Shaping an antibody against a DjlA N-terminal domain-containing protein

How does an antibody grip a surface that mixes acids, bases and exposed hydrocarbon? Each asks for a different partner, and any charge that gets buried must be repaid for the water it loses. That is the problem posed by the helices and loops of our target, a co-chaperone DjlA N-terminal domain-containing protein from Bacteroidales.

Here is the target: MEELTHDAKIAVLRILNDIINADNIVKDIEVENMNEIARSFELADNYMDEVNNLVTLQALSIVRALSIDLKEKIAQMMGKMIVIDEDINYNEVKLYNAVCESCNIERDFNVEDYPGLTFSGPFVNPEDLMNII

And here is the antibody Fv we start from: VH: QVQLVQSGAEVKKPGASVKVSCKASGYTDTDYRINWVRQAPGQGLEWMGDIFPKIGFTQYDKKFQGRVTMTRDTSISTAYMELSRLRSDDTAVYYCARMTTQRRREKRGDVWGQGTTVTVSS VL: DIQMTQSPSFLSASVGDRVTITCRASQGIGDRLAWYQQKPEKAPKRLIYAASNLASGVPSRFSGSGSGTEFTLTISSLQPEDFATYYCQQRGRDPWTFGQGTKLEIK

Structure prediction before any mutation:
């Protein structure tokens, strides 16, 4: 399986950071997930300095250039971020779909990809979420 | 019901620029990428680049970088492709096409404009 | 860039024949391949998406198969209206490149 370069790791985290900031409400569990991903990427504790310096459109260009397999994993990471607190946010789903369209990732957000979770909030029906675009 | 309507044919001299428009009718949704594809007489299809109008995100084929600019005006549902420093081998039909990565919309197919003939001659 | 190579470049066949056109990608693209039909002076029309799915309104005599690097378009019983040039397009990796085309002539 292809490994992410350092620049690609920062780009992924930039996109995830944009997702969790989609409505300007950032939850502790989302920040904890960001830090866990950064550790798995073997990044330093101050990785957010690089993330904050990377412009969103540059991050999208980096991800768009990646292999199909890596793009699929990135989509799964974005979806996990959206579902991690079991409360589906409309703005985060819209951003997920926009990233996938921008980067040629042939996926829509689908709650059924995350079995074993119980969801709350205005968009708990998977069919309704799939129609948001 | 969605249609892409392109601007009319153009005749240009070498060294000039051309700007082709692509207006979407029957929708206001900016969540589709607009692709630009050209076809020289008797030749195949050549992808030039695309734009995601919602955020203005563009990607160009290396062959055209430095000569092509793709823009949009979302208030009138119109995408633009401008090609500068024209040469005679830029003579082609230029298409805009809405293509999607979204599985829910894939069955409806792509939407293509009618094409814009650009002739570059001295 | 991913190069898409179609085979054959030119094909002549009779009404009722089974026709197969192949497309080879220079790198793996999963199932991210579309097939197009283009008639003279018309915009391309998509026949197949995601390697094997028939687009809306396309006759069932068209079918697609393959994954990874090798793909086929099959017309099971050629009709007079199938005279056209056929293109594959990969959508797995940027830029979204087209094959060089297969011109199909029908008697």
């Amino acid at each position: 399986m292809e490994e992410l370069t350092h620049d690609a790791k920062i780009a992924v985290l930039r996109i995830l950071n944009d997702i969790i900031n989609a409505d300007n409400i950032v939850k502790d569990i989302e920040v904890e997930n960001m830090n866990e991903i950064a550790r798995s990427f073997e990044l330093a504790d101050n990785y957010m300095d690089e993330v904050n310096n990377l412009v969103t459109l540059q991050a999208l260009s980096i991800v768009r250039a990646l292999s199909i397999d890596l793009k699929e994993k990135i989509a799964q990471m974005m979806g996990k971020m959206i579902v991690i607190d079991e409360d589906i946010n409309y703005n985060e789903v819209k951003l997920y779909n926009a990233v996938c369209e921008s980067c040629n990732i042939e996926r829509d957000f689908n709650v059924e990809d995350y079995p074993g979770l119980t969801f709350s909030g205005p968009f708990v029906n998977p069919e309704d979420l799939m129609n948001i675009i | 019901q969605v249609q892409l309507v392109q601007s009319g044919a153009e005749v240009k001299k070498p060294g000039a620029s051309v700007k082709v428009s692509c207006k979407a009718s029957g929708y206001t949704d900016t969540d589709y990428r607009i692709n630009w594809v050209r076809q020289a007489p008797g030749q195949g299809l050549e992808w030039m680049g695309d734009i995601f109008p919602k955020i203005g995100f563009t990607q160009y084929d290396k062959k055209f970088q430095g000569r092509v600019t793709m823009t949009r005006d979302t208030s009138i549902s119109t995408a633009y492709m401008e090609l500068s420093r024209l040469r005679s081998d830029d003579t082609a039909v230029y298409y805009c096409a809405r293509m999607t990565t979204q599985r829910r919309r894939e069955k409806r197919g792509d939407v293509w404009g009618q094409g814009t003939t650009v002739t570059v001659s001295s | 860039d991913i190069q898409m190579t179609q085979s054959p470049s030119f094909l002549s066949a009779s009404v009722g024949d089974r026709v197969t056109i192949t497309c080879r990608a220079s790198q793996g693209i999963g199932d991210r391949l579309a097939w197009y039909q283009q008639k003279p002076e018309k915009a391309p029309k998509r026949l197949i998406y995601a390697a094997s799915n028939l687009a809306s309104g396309v006759p069932s005599r068209f079918s697609g198969s393959g994954s990874g690097t090798e793909f086929t378009l099959t017309i099971s019983s050629l009709q007079p209206e199938d005279f056209a040039t056929y293109y594959c397009q990969q959508r797995g990796r940027d830029p979204w490149t087209f094959g060089q085309g297969t011109k199909l002539e029908i008697k």

Every structure and every change in binding here is a computer prediction, not a laboratory observation. Antibody residues carry the label VH or VL, all others belong to the target, and numbering runs sequentially along each chain. Each candidate is made from the best design so far, the baseline, and compared with it.

1. We begin with VH F57->S, in CDR-H2, which underperforms the baseline in silico. The phenylalanine ring lies against target L57, L60, S61, R64 and S102, whereas serine holds no lasting contact. The antibody shifts, picking up contacts with target I133 and S67 but losing others, including the salt bridge from VL R32 to target E72. A small polar side chain seems unable to cover this partly hydrophobic patch, so the phenylalanine stays.

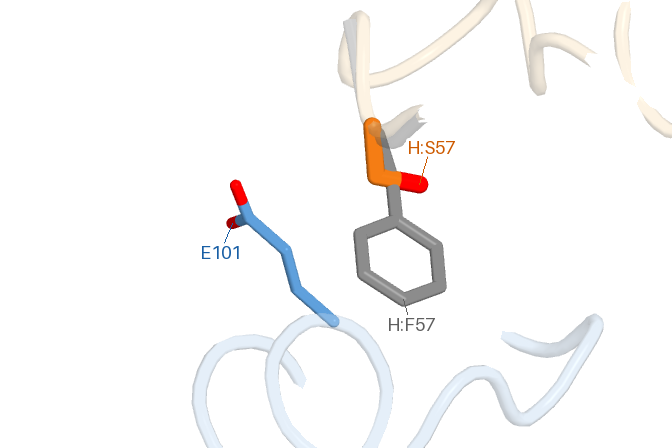
VH F57->S is shown with target E101, the old binder laid onto the new pose, with the old side chain gray, the new one orange and the target blue. These views use one predicted model apiece and draw its polar contacts as dashes; some don't hold up in repeat predictions, and the text doesn't count them.

2. At the same position, VH F57->P underperforms by a wide margin in silico. No reliable bound arrangement emerges, so we have no new contacts to read. Proline cannot reproduce the ring's broad contact with the target leucines, and it also restricts the backbone, which may be why it costs more than serine. The baseline is unchanged.

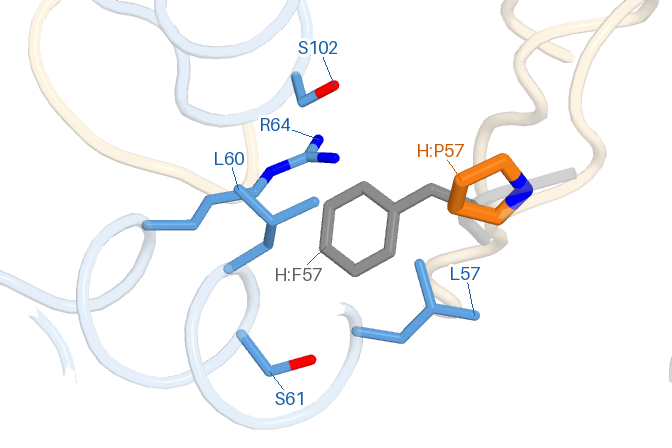
VH F57->P is laid onto the earlier pose, beside target L57, L60, S61, R64 and S102.

3. In CDR-L1, VL G30->R outperforms the baseline in silico. Glycine makes no consistent contact, but arginine reaches along target I68 and forms salt bridges with D69 and E72. Elsewhere, VH Q59 gains a hydrogen bond to target S61. Arginine appears well matched to this helix, offering a hydrocarbon stem to the isoleucine and a positive tip to the acids. We carry it forward.

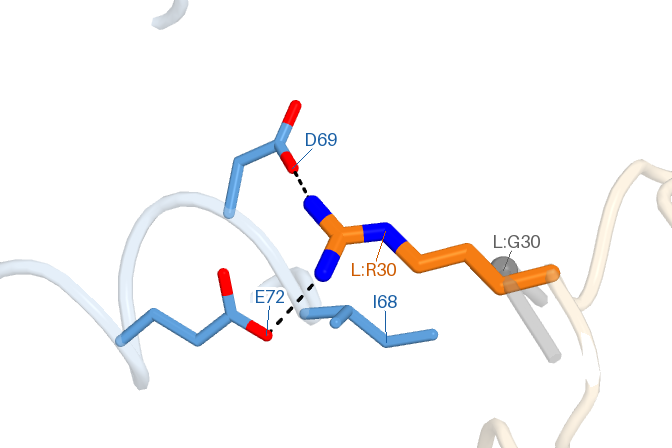
VL G30->R is shown with target I68, D69 and E72.

4. This candidate combines VH F57->V, VH T100->I and VL D94->S, and it underperforms heavily in silico. In the baseline, the VH F57 ring covers the leucine patch, VH T100 in CDR-H3 hydrogen-bonds to target E101, and VL D94 in CDR-L3 pairs with target R64 and hydrogen-bonds to N104. The mutations remove a ring, a hydroxyl and a charge at once, and the complex can no longer be placed with confidence. We cannot divide the blame, and none is kept.

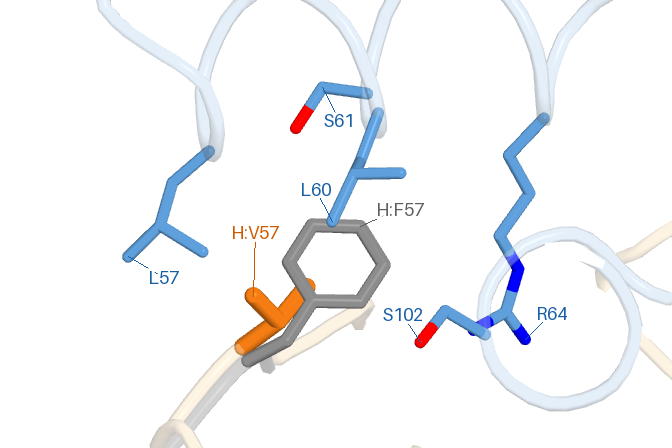
VH F57->V is overlaid on the earlier pose, with target L57, L60, S61, R64 and S102.

5. On its own, VL D94->N greatly underperforms the baseline in silico. Asparagine is close to aspartate in size and can still form hydrogen bonds, but it cannot make the salt bridge to target R64. That suggests the negative charge matters here, although the candidate's binding geometry is too uncertain to show what becomes of the contacts. We keep the aspartate.

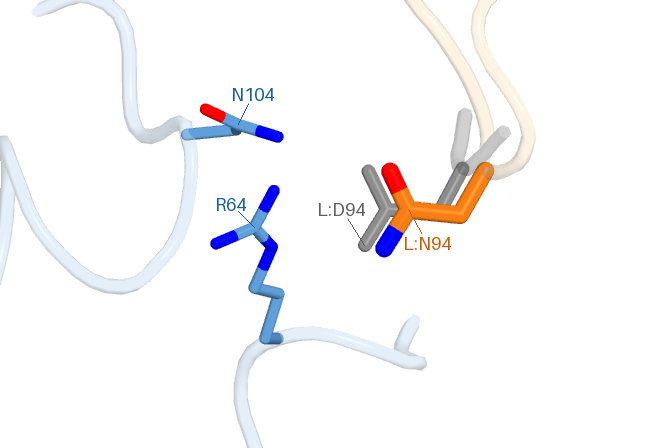
VL D94->N is laid onto the earlier pose, next to target R64 and N104.

6. Back in CDR-L1, VL R30->F underperforms in silico. Phenylalanine still rests against target I68 and D69, but the salt bridges to D69 and E72 are gone. So are the hydrogen bond from VH Q59 to target S61 and a contact between VH R105 and target I133. Bulk alone apparently does not replace a positive charge beside these acids, and arginine remains.

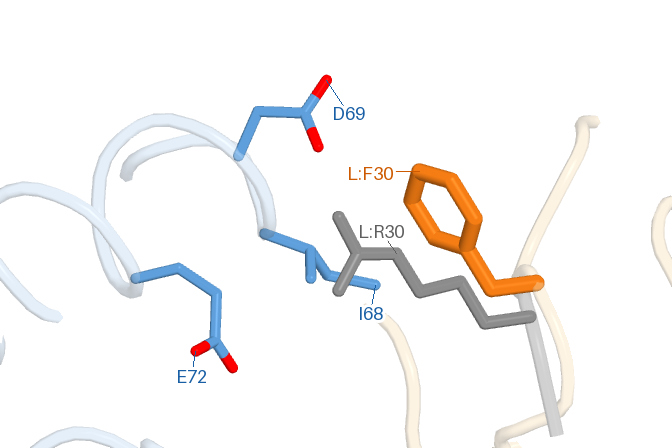
VL R30->F appears with target I68, D69 and E72.

7. With VH R33->N, in CDR-H1, the candidate outperforms the baseline in silico. Arginine hydrogen-bonds to the backbone of target E101 and to N104, but it brings a positive charge close to target R64. Asparagine preserves those bonds and the packing against E101, and its own backbone bonds to E101 as well. VH F52 also gains contact with target S102. The likely benefit is relief from repulsion with the polar contacts intact, and asparagine joins the baseline.

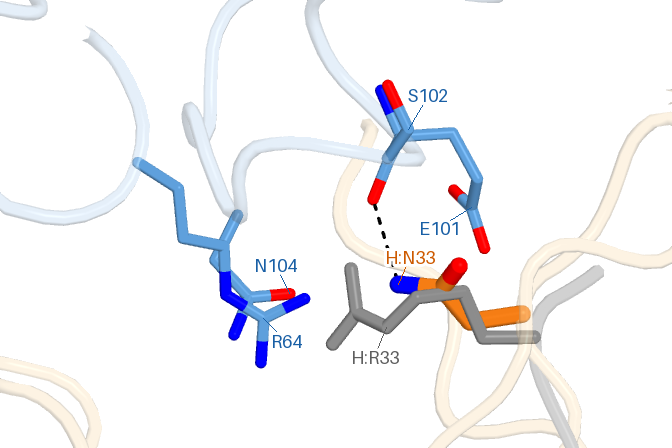
VH R33->N is shown among target R64, E101, S102 and N104.

8. Together, VH F57->G, VH R104->A and VH R108->Y underperform severely in silico. Glycine removes the ring from the leucine patch. In CDR-H3, alanine truncates an arginine that lies against target D108 and M130 and bonds to the backbone of F109, while VH R108 has no persistent contact to lose. The candidate yields no trustworthy pose. Earlier results make the missing ring a suspect, but its share is not isolated here, and we leave all three mutations behind.

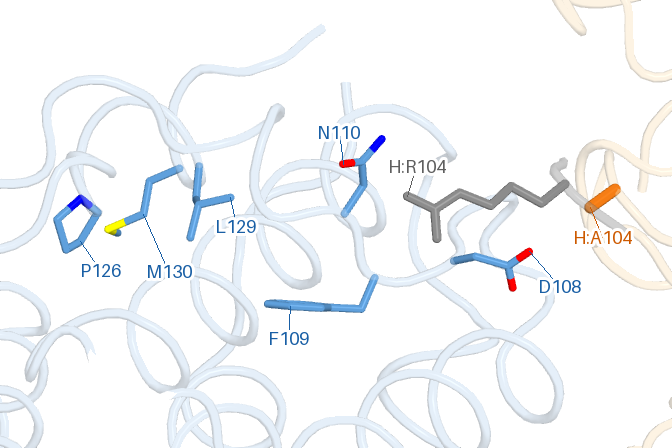
VH R104->A is shown with target D108, F109, N110, P126, L129 and M130.

9. Next come VH N33->P, VH T101->R and VH E106->D, a set that strongly underperforms in silico. Proline still touches target E101 but loses the hydrogen bonds to E101 and N104, as we might expect of a residue with neither a backbone NH nor a polar side chain. In CDR-H3, VH R101 stays against target N104 and I105 and trades threonine's bonds to E101 for one to the N104 backbone. The shorter VH D106 withdraws from the like charge of target E106. Any benefit from that, or from new VH Q102 bonds to the target backbone, is outweighed. Disruption around target E101 is a plausible cause, though no single mutation can be blamed. The baseline stands.

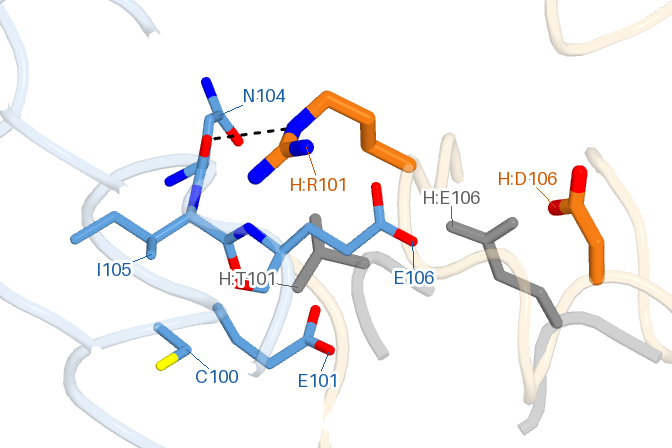
VH T101->R and VH E106->D are drawn with target C100, E101, N104, I105 and E106.

10. The single mutation VH N33->S underperforms the baseline in silico. Serine still hydrogen-bonds to target E101, but it gives up the packing there and the bonds to the E101 backbone and N104. Nearby, VH T101 loses its bonds to target E101, and VH F52 loses touch with target S102. Serine is neutral too, so the difference probably lies in the longer amide's ability to bridge two target residues. Asparagine is retained.

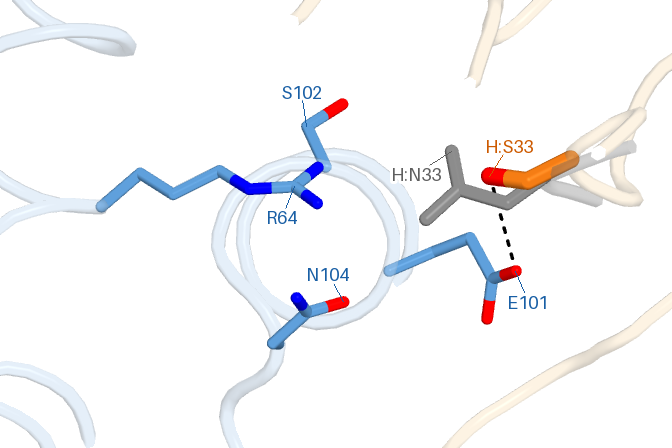
VH N33->S appears beside target R64, E101, S102 and N104.

11. A candidate carrying VH T100->D, VH T101->W and VL G92->R underperforms by a large margin in silico. In the baseline, VH T100 only grazes target E101, VH T101 bonds to it while lying against N104 and I105, and VL G92 in CDR-L3 just brushes target I68. The new aspartate could repel E101, and the two large side chains could crowd the interface. Without a dependable structure these remain guesses, and we keep none of the three.

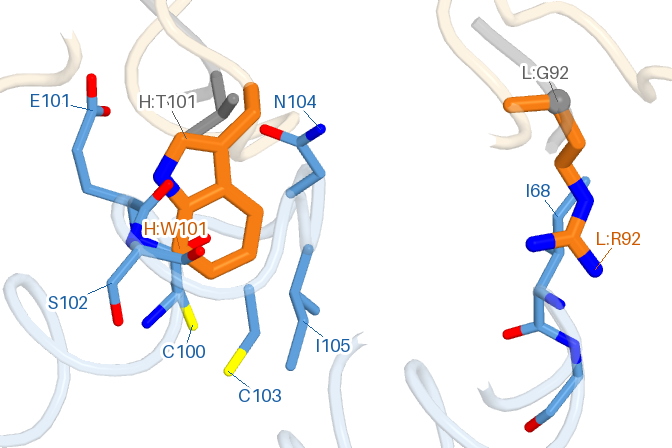
VH T101->W and VL G92->R are laid onto the earlier pose, with target I68, D69 and the stretch from C100 to I105.

12. In CDR-H2, VH F52->M performs about level with the baseline in silico. Phenylalanine meets target A98, E101 and S102, while methionine meets only A98. CDR-H3 adjusts: VH T101 swaps its bonds to target E101 for one to the N104 backbone, and VH Q102 settles against target C100 and E101. VL D94 also loses its hydrogen bond to target N104. Gains and losses seem to balance, and phenylalanine stays.

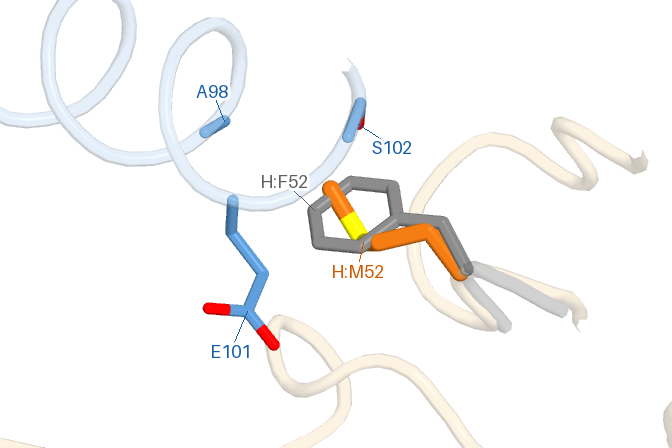
VH F52->M is shown with target A98, E101 and S102.

13. The combination of VH D29->F, VH K54->L and VL R32->Y outperforms the baseline in silico. Neither VH position, in CDR-H1 and CDR-H2 respectively, holds a stable target contact before or after. In CDR-L1, tyrosine keeps arginine's contact with target I68 but gives up the contact with E106 and the salt bridge to E72. VH Q102 now lies against target E106, while VH T101 and VH R104 lose hydrogen bonds to target E101 and D108. These contacts do not explain the predicted gain, and no one mutation can take the credit. All three go forward.

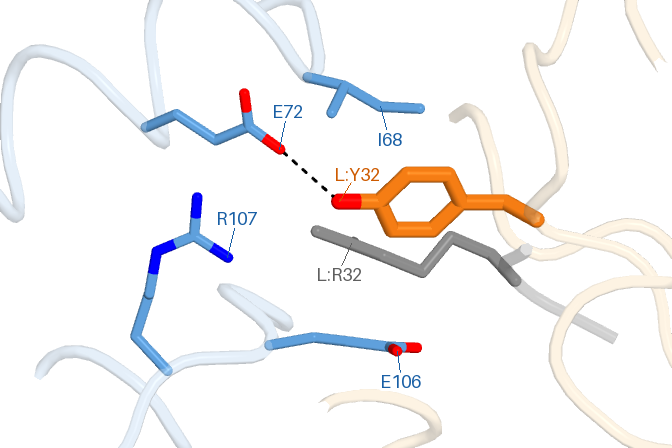
VL R32->Y is drawn with target I68, E72, E106 and R107.

14. With VH I55->L, in CDR-H2, we see essentially no change in silico. Both side chains lean on target L57. They have the same size and differ in branching, so this contact seems to accept either hydrophobic shape. Isoleucine remains in the baseline.

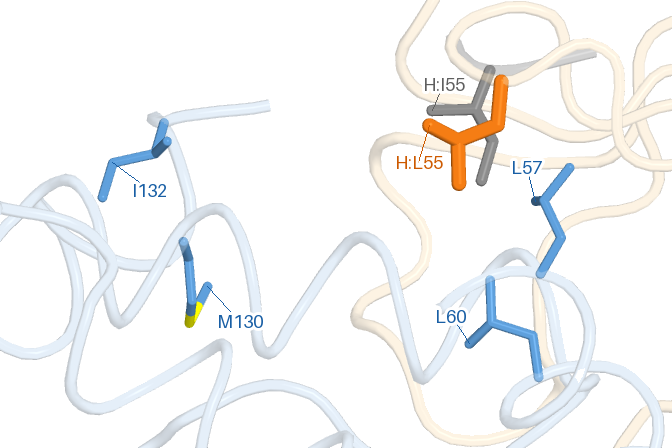
VH I55->L is shown with target L57, L60, M130 and I132.

15. In CDR-H1, VH D31->G roughly matches the baseline in silico. Aspartate only skims target E101, and glycine makes similarly faint contact with E101 and I133. The side chain appears to contribute little, and the mutation is not carried forward.

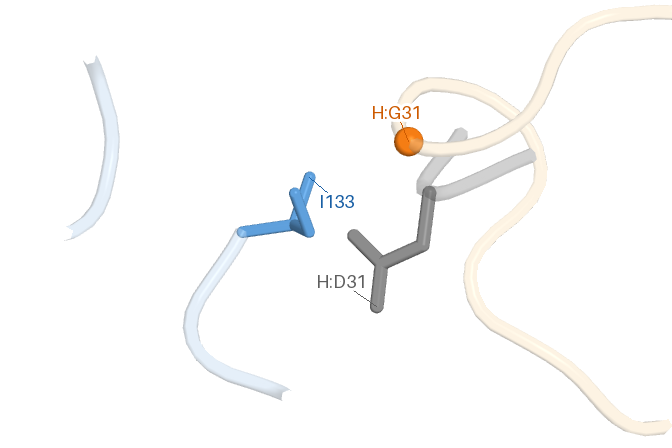
VH D31->G appears with target I133.

The best design overall is candidate 13, which far outperforms the starting antibody in silico. It carries VH D29->F, VH R33->N, VH K54->L, VL G30->R and VL R32->Y, and its interface is predicted with confidence.

Here is its sequence: VH: QVQLVQSGAEVKKPGASVKVSCKASGYTFTDYNINWVRQAPGQGLEWMGDIFPLIGFTQYDKKFQGRVTMTRDTSISTAYMELSRLRSDDTAVYYCARMTTQRRREKRGDVWGQGTTVTVSS VL: DIQMTQSPSFLSASVGDRVTITCRASQGIRDYLAWYQQKPEKAPKRLIYAASNLASGVPSRFSGSGSGTEFTLTISSLQPEDFATYYCQQRGRDPWTFGQGTKLEIK

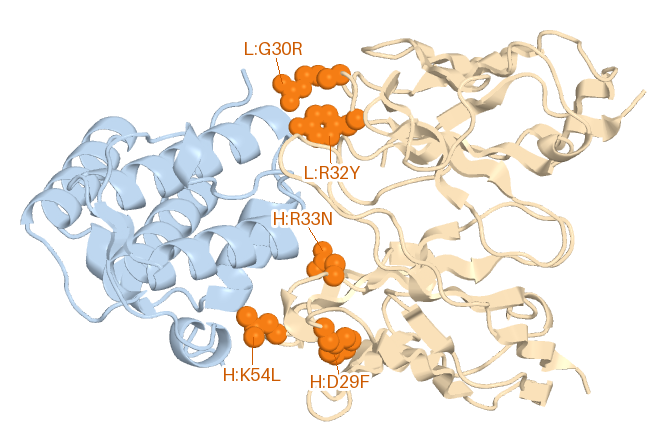
The whole final complex is shown with the target pale blue, the binder pale orange and the side chains that differ from the start as orange spheres.

So what does this target want? The predictions favor a broad hydrophobic side chain, the ring of VH F57, over target L57 and L60. They favor opposite charges in two places, VL D94 against target R64 and VL R30 against target D69 and E72. Between target E101 and N104, they prefer the neutral amide of VH N33. There is more freedom at VH 52 and VH 55, which each tolerate another hydrophobic residue, and at VH 31, which can lose its side chain. VH F29, VH L54 and VL Y32 are supported only as a set.

For predicted binding, the things to avoid are serine or proline at VH 57, a neutral replacement at VL 94 or VL 30, and a side chain at VH 33 that either brings positive charge toward target R64 or is too short to reach target N104.